# Designing a nanobody against PemK

A lone glycine interrupts a run of leucine, isoleucine and valine on one strand of the growth inhibitor PemK from the Parcubacteria group. Here a nanobody is designed against the surface around it. All structures and binding effects below are predicted by computation, and none has been measured.

Target sequence: MRKAVNVPNEQDFAMWNNQKINIHSHITRNFYKVREIRWCALGVNIRYEQNGKGGTHQRPVIIFRGFSKEVCWILPLTTSIKKNPYHKLIGVVEGKVSYVILSQIRLIDTKRLNTKIGIISEDMFNEIRKAIRDLI

Starting nanobody: QVKLEESGGGLVQAGRSLRLSCAASEHSSDILAMGWFRQAPGKERESVAVINLNIPSTSYADSVKGRFTISRDNAKKTLYLQMNSLKPEDTAVYYCAALYRYSDDWSSWGQGTQVTVSS

This is the structural model for those sequences.
Amino acid sequence: MRKAVNVPNEQDFAMWNNQKINIHSHITRNFYKVREIRWCALGVNIRYEQNGKGGTHQRPVIIFRGFSKEVCWILPLTTSIKKNPYHKLIGVVEGKVSYVILSQIRLIDTKRLNTKIGIISEDMFNEIRKAIRDLI
Amino acid sequence: QVKLEESGGGLVQAGRSLRLSCAASEHSSDILAMGWFRQAPGKERESVAVINLNIPSTSYADSVKGRFTISRDNAKKTLYLQMNSLKPEDTAVYYCAALYRYSDDWSSWGQGTQVTVSS
Repeated sequence: MRKAVNVPNEQDFAMWNNQKINIHSHITRNFYKVREIRWCALGVNIRYEQNGKGGTHQRPVIIFRGFSKEVCWILPLTTSIKKNPYHKLIGVVEGKVSYVILSQIRLIDTKRLNTKIGIISEDMFNEIRKAIRDLI
Repeated sequence: QVKLEESGGGLVQAGRSLRLSCAASEHSSDILAMGWFRQAPGKERESVAVINLNIPSTSYADSVKGRFTISRDNAKKTLYLQMNSLKPEDTAVYYCAALYRYSDDWSSWGQGTQVTVSS
């Protein structure tokens, strides 16, 4: 089975580069909080690294750890049904059964953060924290 | 897993309302979300409305937005679906289900309750 439809091409990279320049130069930061689920401009990345979806190259993420107004760690979400020991079910996000991808924790500049989708419960967040801790 | 039982279905005229109930046999802290689904004859089962228990949010199929409301009474362990402005295309067997934290998919399906909307 070919998987070419999910692999970014040169045009996808070029479009993302233009969007990235705009985020870098023009986007104004909004306040964020840990445990928020936010749309995030993850962009177009390399191979198995998580990409944003669609023309805006965005994907829901959980804000895992804040360091400053400018920098935080996030965990991307996926709706993939493929079994993976690093995927943890968190509920329904944007109408789809969703998992957090523990293995793809990432630093971002908070200019990448967009609309708030919701906030994960403290109990679920503590489970995620434990799961991340267990990976170290 | 809890046992879920739907009720409140029946025959109604288009434009009228019904309220469906889904009673749970017990509480479970392992449930992340509950949902209403429906299946019309010859069609696939589809999601109608979902309420998260660990993310304060609800979601609806486009075809029912503004007409249906999902809610839950935690004390009674009961999930509701208020269906207003019913249309003939809402005719289906309605099911409730739970999404558990250790599951890959919806489960604890009830046996269903028939809703028939006449012109």

Residues are numbered sequentially along each chain, without an antibody numbering scheme. Each design is compared with the parent sequence, the best one up to that point.

## 1. I55M

Q: What does I55M do in the nanobody's CDR2?

A: Predicted affinity is about the same, so the parent stays. Methionine rests against the target's Ile37 and Ile120 just as isoleucine does, although neighbouring binder residue Pro56 loses its packing on target Ile119. A flexible hydrophobic side chain seems to serve this nonpolar patch about equally well.

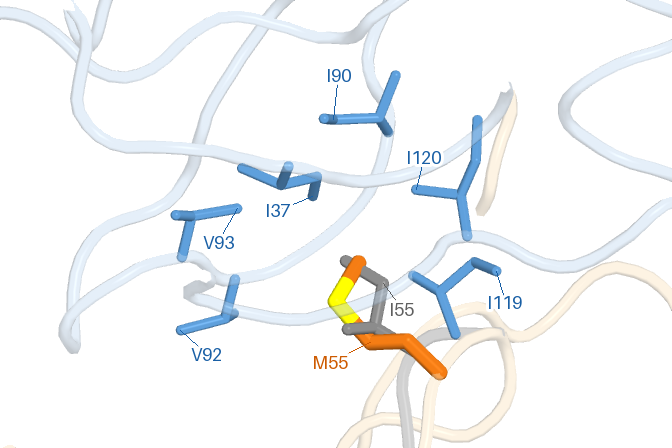
I55M near target Ile37 and Ile120, with the old side chain gray, the new one orange and target residues blue. Here and below, any dashes link polar atoms that lie close in one sampled model; a bond that most other predictions lack is treated as absent in the text.

## 2. S59Y/L99F/R101F

Q: How does S59Y/L99F/R101F, with aromatic rings in CDR2 and CDR3, compare?

A: It is predicted to impair binding severely and is dropped. No reliable bound structure emerges. In the parent, Ser59 grazes target Val92 and Gly95, Leu99 lies against target Leu89, Gly91 and Val97, and Arg101 forms a salt bridge with target Glu127. The rings may crowd the strand, and phenylalanine cannot pair with glutamate, but the effects cannot be separated.

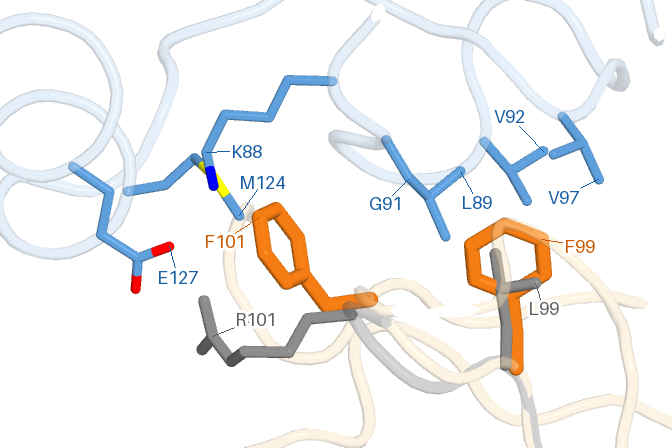
L99F/R101F overlaid on the parent's pose, near target Leu89, Gly91, Val97 and Glu127.

## 3. N54T

Q: What comes of N54T in CDR2?

A: Predicted binding is essentially unchanged, and the mutation is not kept. Threonine preserves Asn54's backbone-to-backbone hydrogen bond with target Ser121, bonds to the backbone of target Ile90 and touches target Met124. Binder Ile55 also reaches target Gly118. However, binder Leu32 and Pro56 lose their packing on target Ile90 and Ile119, respectively, so gains and losses may cancel.

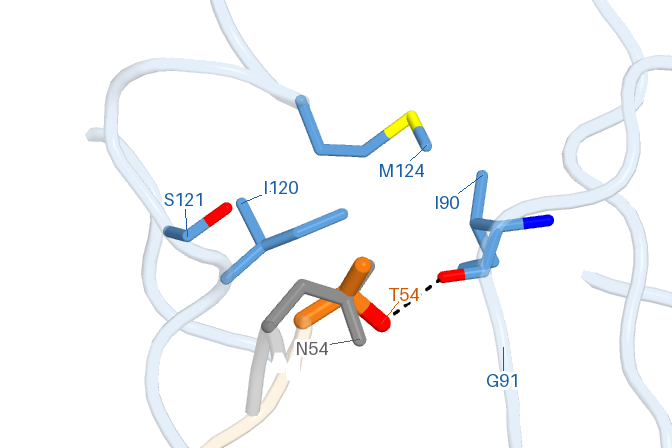
N54T beside target Ile90, Ser121 and Met124.

## 4. A33S/N54G/S59G

Q: What is the effect of A33S/N54G/S59G across CDR1 and CDR2?

A: Predicted affinity is far lower, and the parent stands. The model cannot place this design with confidence. In the parent, Ala33 and Ser59 only brush the target around Val92, while Asn54 bonds to target Ser121 through its backbone. Glycine could still make that bond, but the added flexibility might loosen CDR2. No single mutation can be blamed.

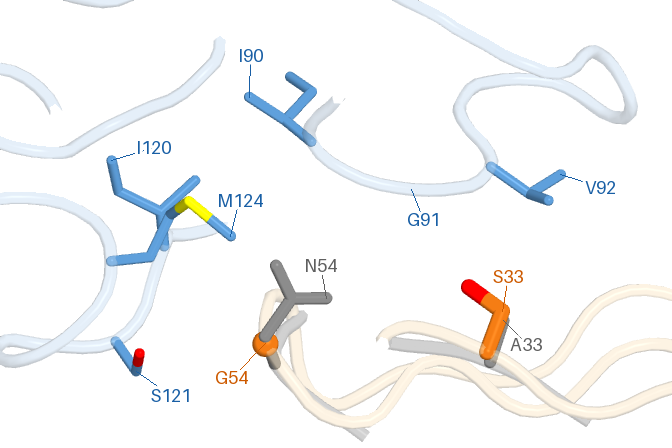
A33S/N54G near target Gly91, Val92 and Ser121.

## 5. L32G

Q: How does the nanobody respond to L32G in CDR1?

A: The mutation is predicted to diminish binding sharply and is discarded. Leu32 covers target Leu89, Ile90, Gly91 and Met124, whereas the glycine design has no dependable binding position. Target Gly91 has no side chain, so the binder probably has to supply the hydrophobic bulk here.

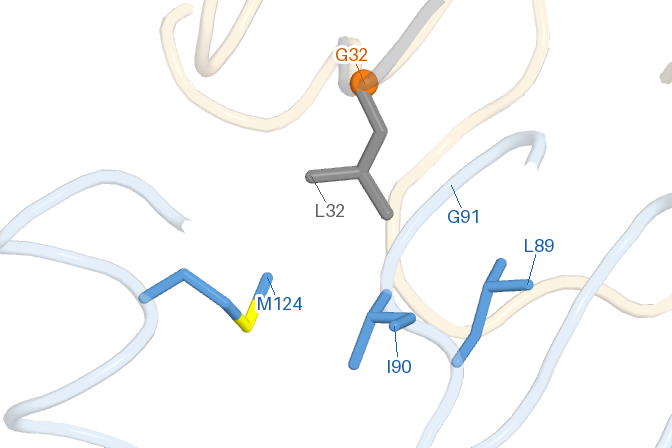
L32G superimposed on the parent's pose, near target Leu89, Ile90, Gly91 and Met124.

## 6. P56F/R101P/D104I

Q: What happens with P56F/R101P/D104I in CDR2 and CDR3?

A: The combination is predicted to improve binding and becomes the parent sequence. Pro56 only packs against target Ile119. Phe56 also packs against target Ser121 and forms a backbone-to-backbone hydrogen bond with Ile119, plausibly because it has the amide hydrogen that proline lacks.

Asp104 skims target Lys83 and Tyr99, whereas Ile104 rests on target Ile81 and bonds through its backbone to target Tyr99. Pro101 gives up the salt bridge to target Glu127 and merely grazes target Leu89. Elsewhere, binder Ile55 gains target Gly91, and binder Leu32 loses target Met124. This design alone cannot show which mutation helps.

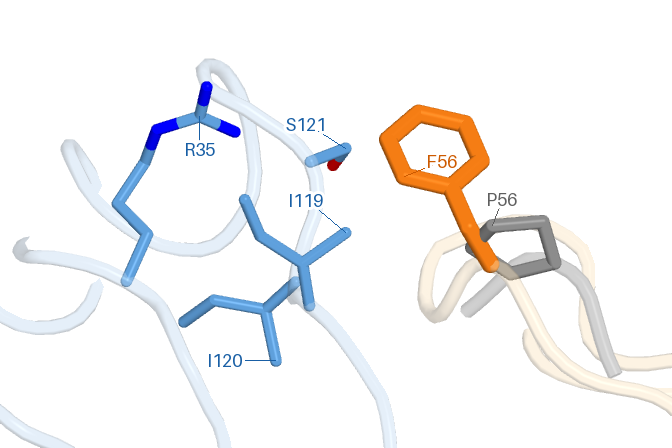
P56F beside target Ile119, Ile120 and Ser121.

## 7. I55L

Q: What does I55L do in CDR2?

A: Predicted affinity is lower, so isoleucine stays. In this parent, Ile55 contacts target Ile37, Ile90 and Gly91. Leucine keeps Gly91 and picks up Ile120 but loses the other isoleucines. Since the two side chains are the same size, the position of the branch probably matters.

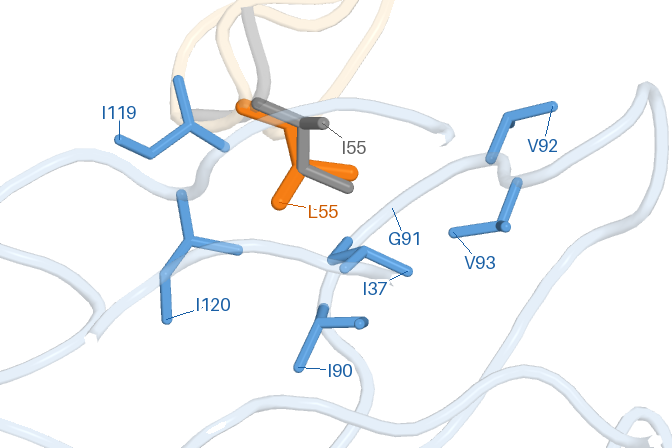
I55L among target Ile37, Ile90, Gly91 and Ile120.

## 8. N52R/S59R/Y100L

Q: How does N52R/S59R/Y100L, spanning CDR2 and CDR3, fare?

A: It is predicted to impair binding greatly and is set aside. No convincing complex is modelled. The parent's Asn52 packs against target Val92 and hydrogen-bonds to its backbone, while Ser59 and Tyr100 only skim target Gly95 and Leu89, respectively. A long, charged arginine may fit poorly in place of Asn52, though the other mutations could contribute.

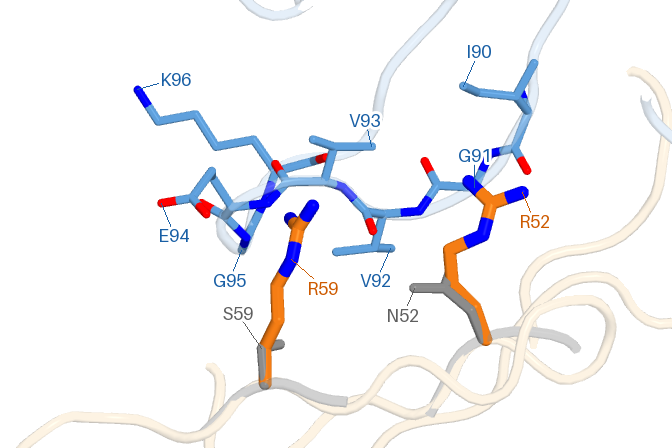
N52R/S59R overlaid on the parent's pose, near target Val92, Glu94, Gly95 and Lys96.

## 9. N52V

Q: What follows from N52V alone in CDR2?

A: Predicted affinity falls steeply, and Asn52 is retained. The model finds no trustworthy placement for the design. Valine is close to asparagine in size, but its side chain cannot hydrogen-bond to the backbone of target Val92. Even this hydrophobic strand appears to need a polar partner for its backbone.

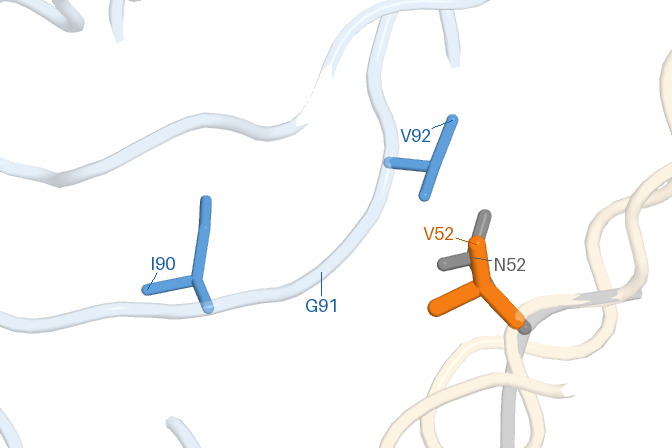
N52V superimposed on the parent's pose, beside target Ile90, Gly91 and Val92.

## 10. I55V

Q: What is the result of I55V in CDR2?

A: This mutation is predicted to diminish binding greatly and is not kept. Valine still touches target Ile37 but loses Ile90 and Gly91. It branches like isoleucine but is one carbon shorter. Given that the longer methionine is tolerated in the starting nanobody, this patch seems to require reach as well as shape.

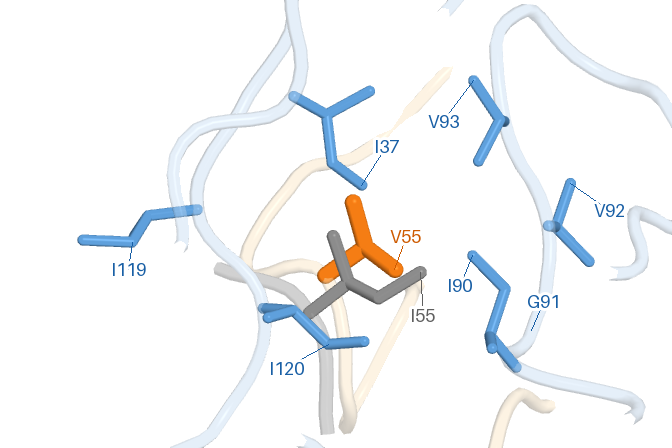
I55V near target Ile37, Ile90 and Gly91.

## 11. N52M

Q: How does N52M in CDR2 compare with the parent?

A: Predicted affinity is much lower, so the parent is unchanged. Again the binding position is unresolved. Methionine might pack against target Val92, but it cannot replace asparagine's bond to that residue's backbone. All the replacements tried here remove the side-chain amide, which suggests that this group is what matters.

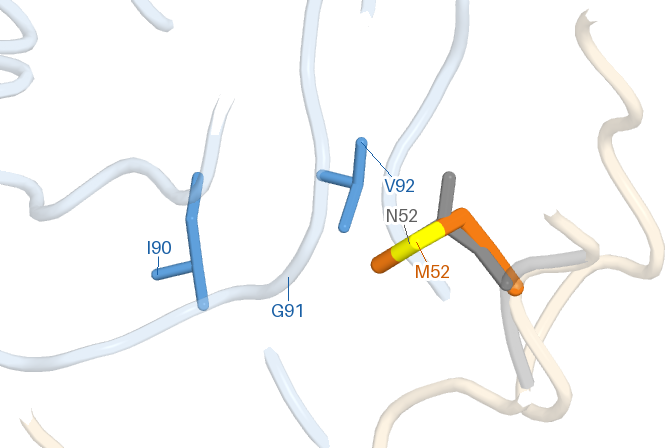
N52M overlaid on the parent's pose, beside target Ile90, Gly91 and Val92.

## 12. F56P/Y102D/D105E

Q: What does F56P/Y102D/D105E do in CDR2 and CDR3?

A: It is predicted to impair binding heavily and is discarded. Proline still rests on target Ile119 but loses Phe56's backbone bond to it and the packing on target Ser121. Binder position 102 has no steady contact either way, and Glu105 loses Asp105's faint touches on target Ile81, Val97 and Tyr99. Binder Ile55 also loses target Gly91, and binder Ile104 its bond to target Tyr99. This fits an important role for Phe56 without isolating it.

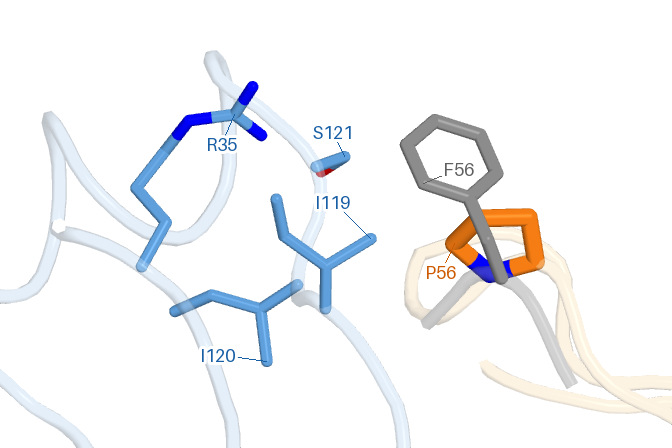
F56P beside target Ile119, Ile120 and Ser121.

## 13. L99M

Q: What comes of L99M in CDR3?

A: Predicted affinity is lower, and leucine stays. Both side chains contact target Leu89, Gly91 and Val97, so their own contacts do not explain the drop. Binder Trp106 does lose its packing on target Val97, hinting that leucine helps organize this hydrophobic cluster.

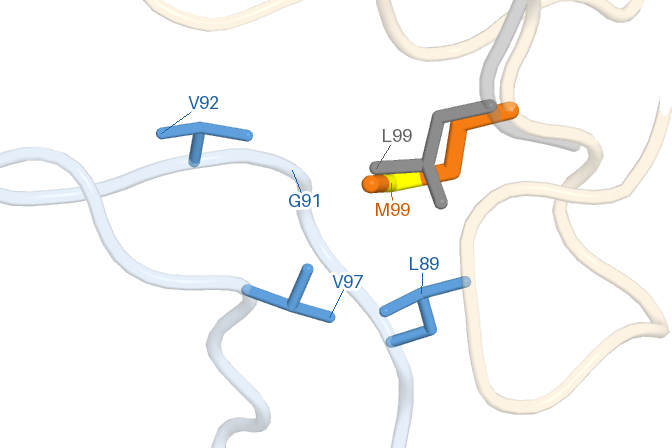
L99M against target Leu89, Gly91 and Val97.

## 14. P101R

Q: What happens with P101R in CDR3?

A: It is predicted to boost binding, and this design becomes the parent. Proline only grazes target Leu89, while arginine restores the salt bridge with target Glu127. It also comes near the positively charged target Lys88, but the attraction apparently outweighs that repulsion. Design 6 therefore probably gains in spite of R101P.

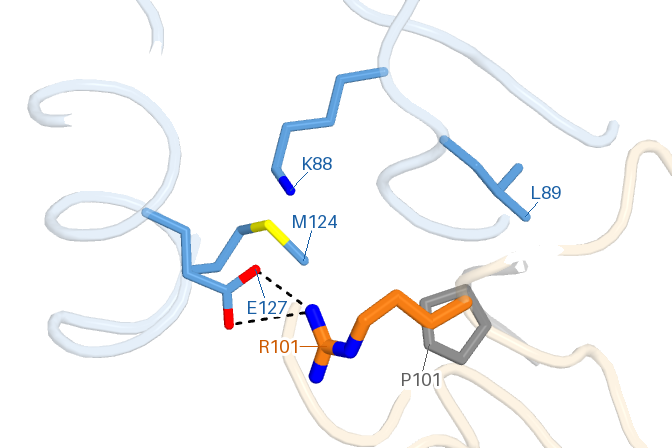
P101R near target Lys88, Leu89 and Glu127.

## 15. N54Y

Q: What is the effect of N54Y in CDR2?

A: Predicted affinity is higher, and the mutation is carried forward. In this parent, Asn54 hydrogen-bonds to target Ser121 through both backbone and side chain, and touches target Met124. Tyrosine bonds to Ser121 through its backbone and packs against both Asp123 and Met124 on the target's helix. The broad ring probably covers more of that helix than asparagine or threonine can.

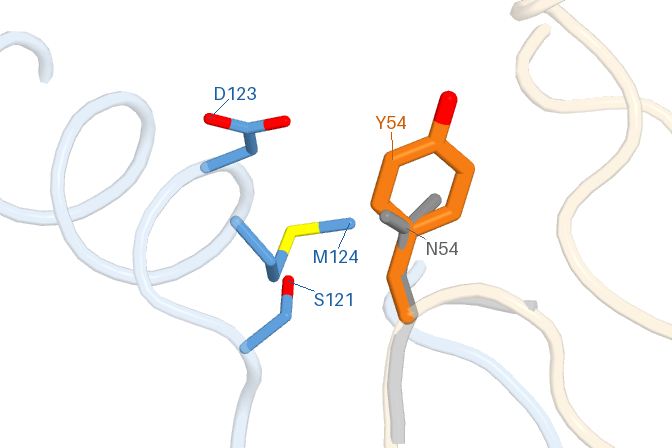
N54Y beside target Ser121, Asp123 and Met124.

## 16. I104D

Q: How does I104D in CDR3 fare?

A: Predicted binding is about level, so the parent keeps Ile104. Aspartate still packs against target Ile81, although the backbone bond to target Tyr99 disappears and binder Trp106 loses target Val97. The contacts do not explain why this costs so little. Together with design 14, the result points to P56F as the likely source of design 6's gain.

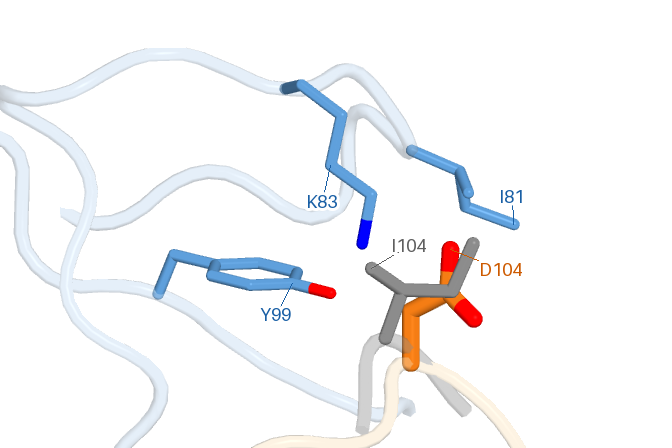
I104D near target Ile81, Lys83 and Tyr99.

## The best design and what PemK favors

Design 15 is the best overall, carrying N54Y/P56F/D104I relative to the start. Its predicted affinity is far higher than the starting nanobody's, and its interface is modelled with confidence.

Final nanobody: QVKLEESGGGLVQAGRSLRLSCAASEHSSDILAMGWFRQAPGKERESVAVINLYIFSTSYADSVKGRFTISRDNAKKTLYLQMNSLKPEDTAVYYCAALYRYSIDWSSWGQGTQVTVSS

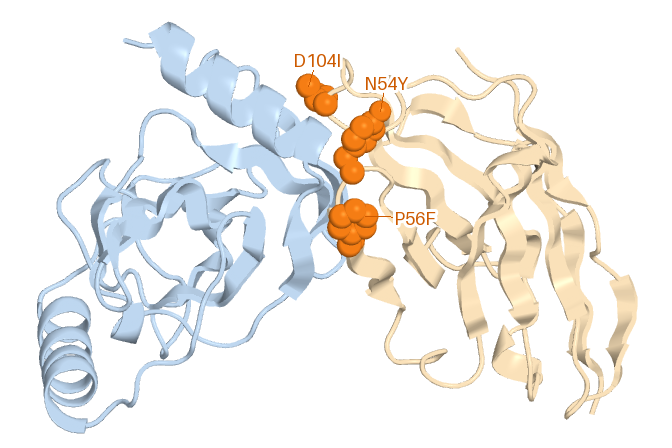
The final complex, with the target pale blue, the binder pale orange and side chains that differ from the start as orange spheres.

The predictions favor hydrophobic cover around target Gly91, with binder Leu32 and Leu99 on that strand and Ile55 reaching across to target Ile37 and Ile120. Binder Val50 and Trp106 also pack against target Val92, though neither is varied.

They favor polar partners for the target's backbone too. Binder Asn52 offers its side-chain amide to Val92, while Tyr54 and Phe56 pair their backbones with Ser121 and Ile119 and add aromatic packing. Binder Arg101 supplies a positive charge for target Glu127, and position 104 accepts isoleucine or aspartate.

In the binder, the predictions argue against glycine at 32, hydrophobic replacements at 52, leucine or valine at 55, methionine at 99, and proline at 101 and probably at 56.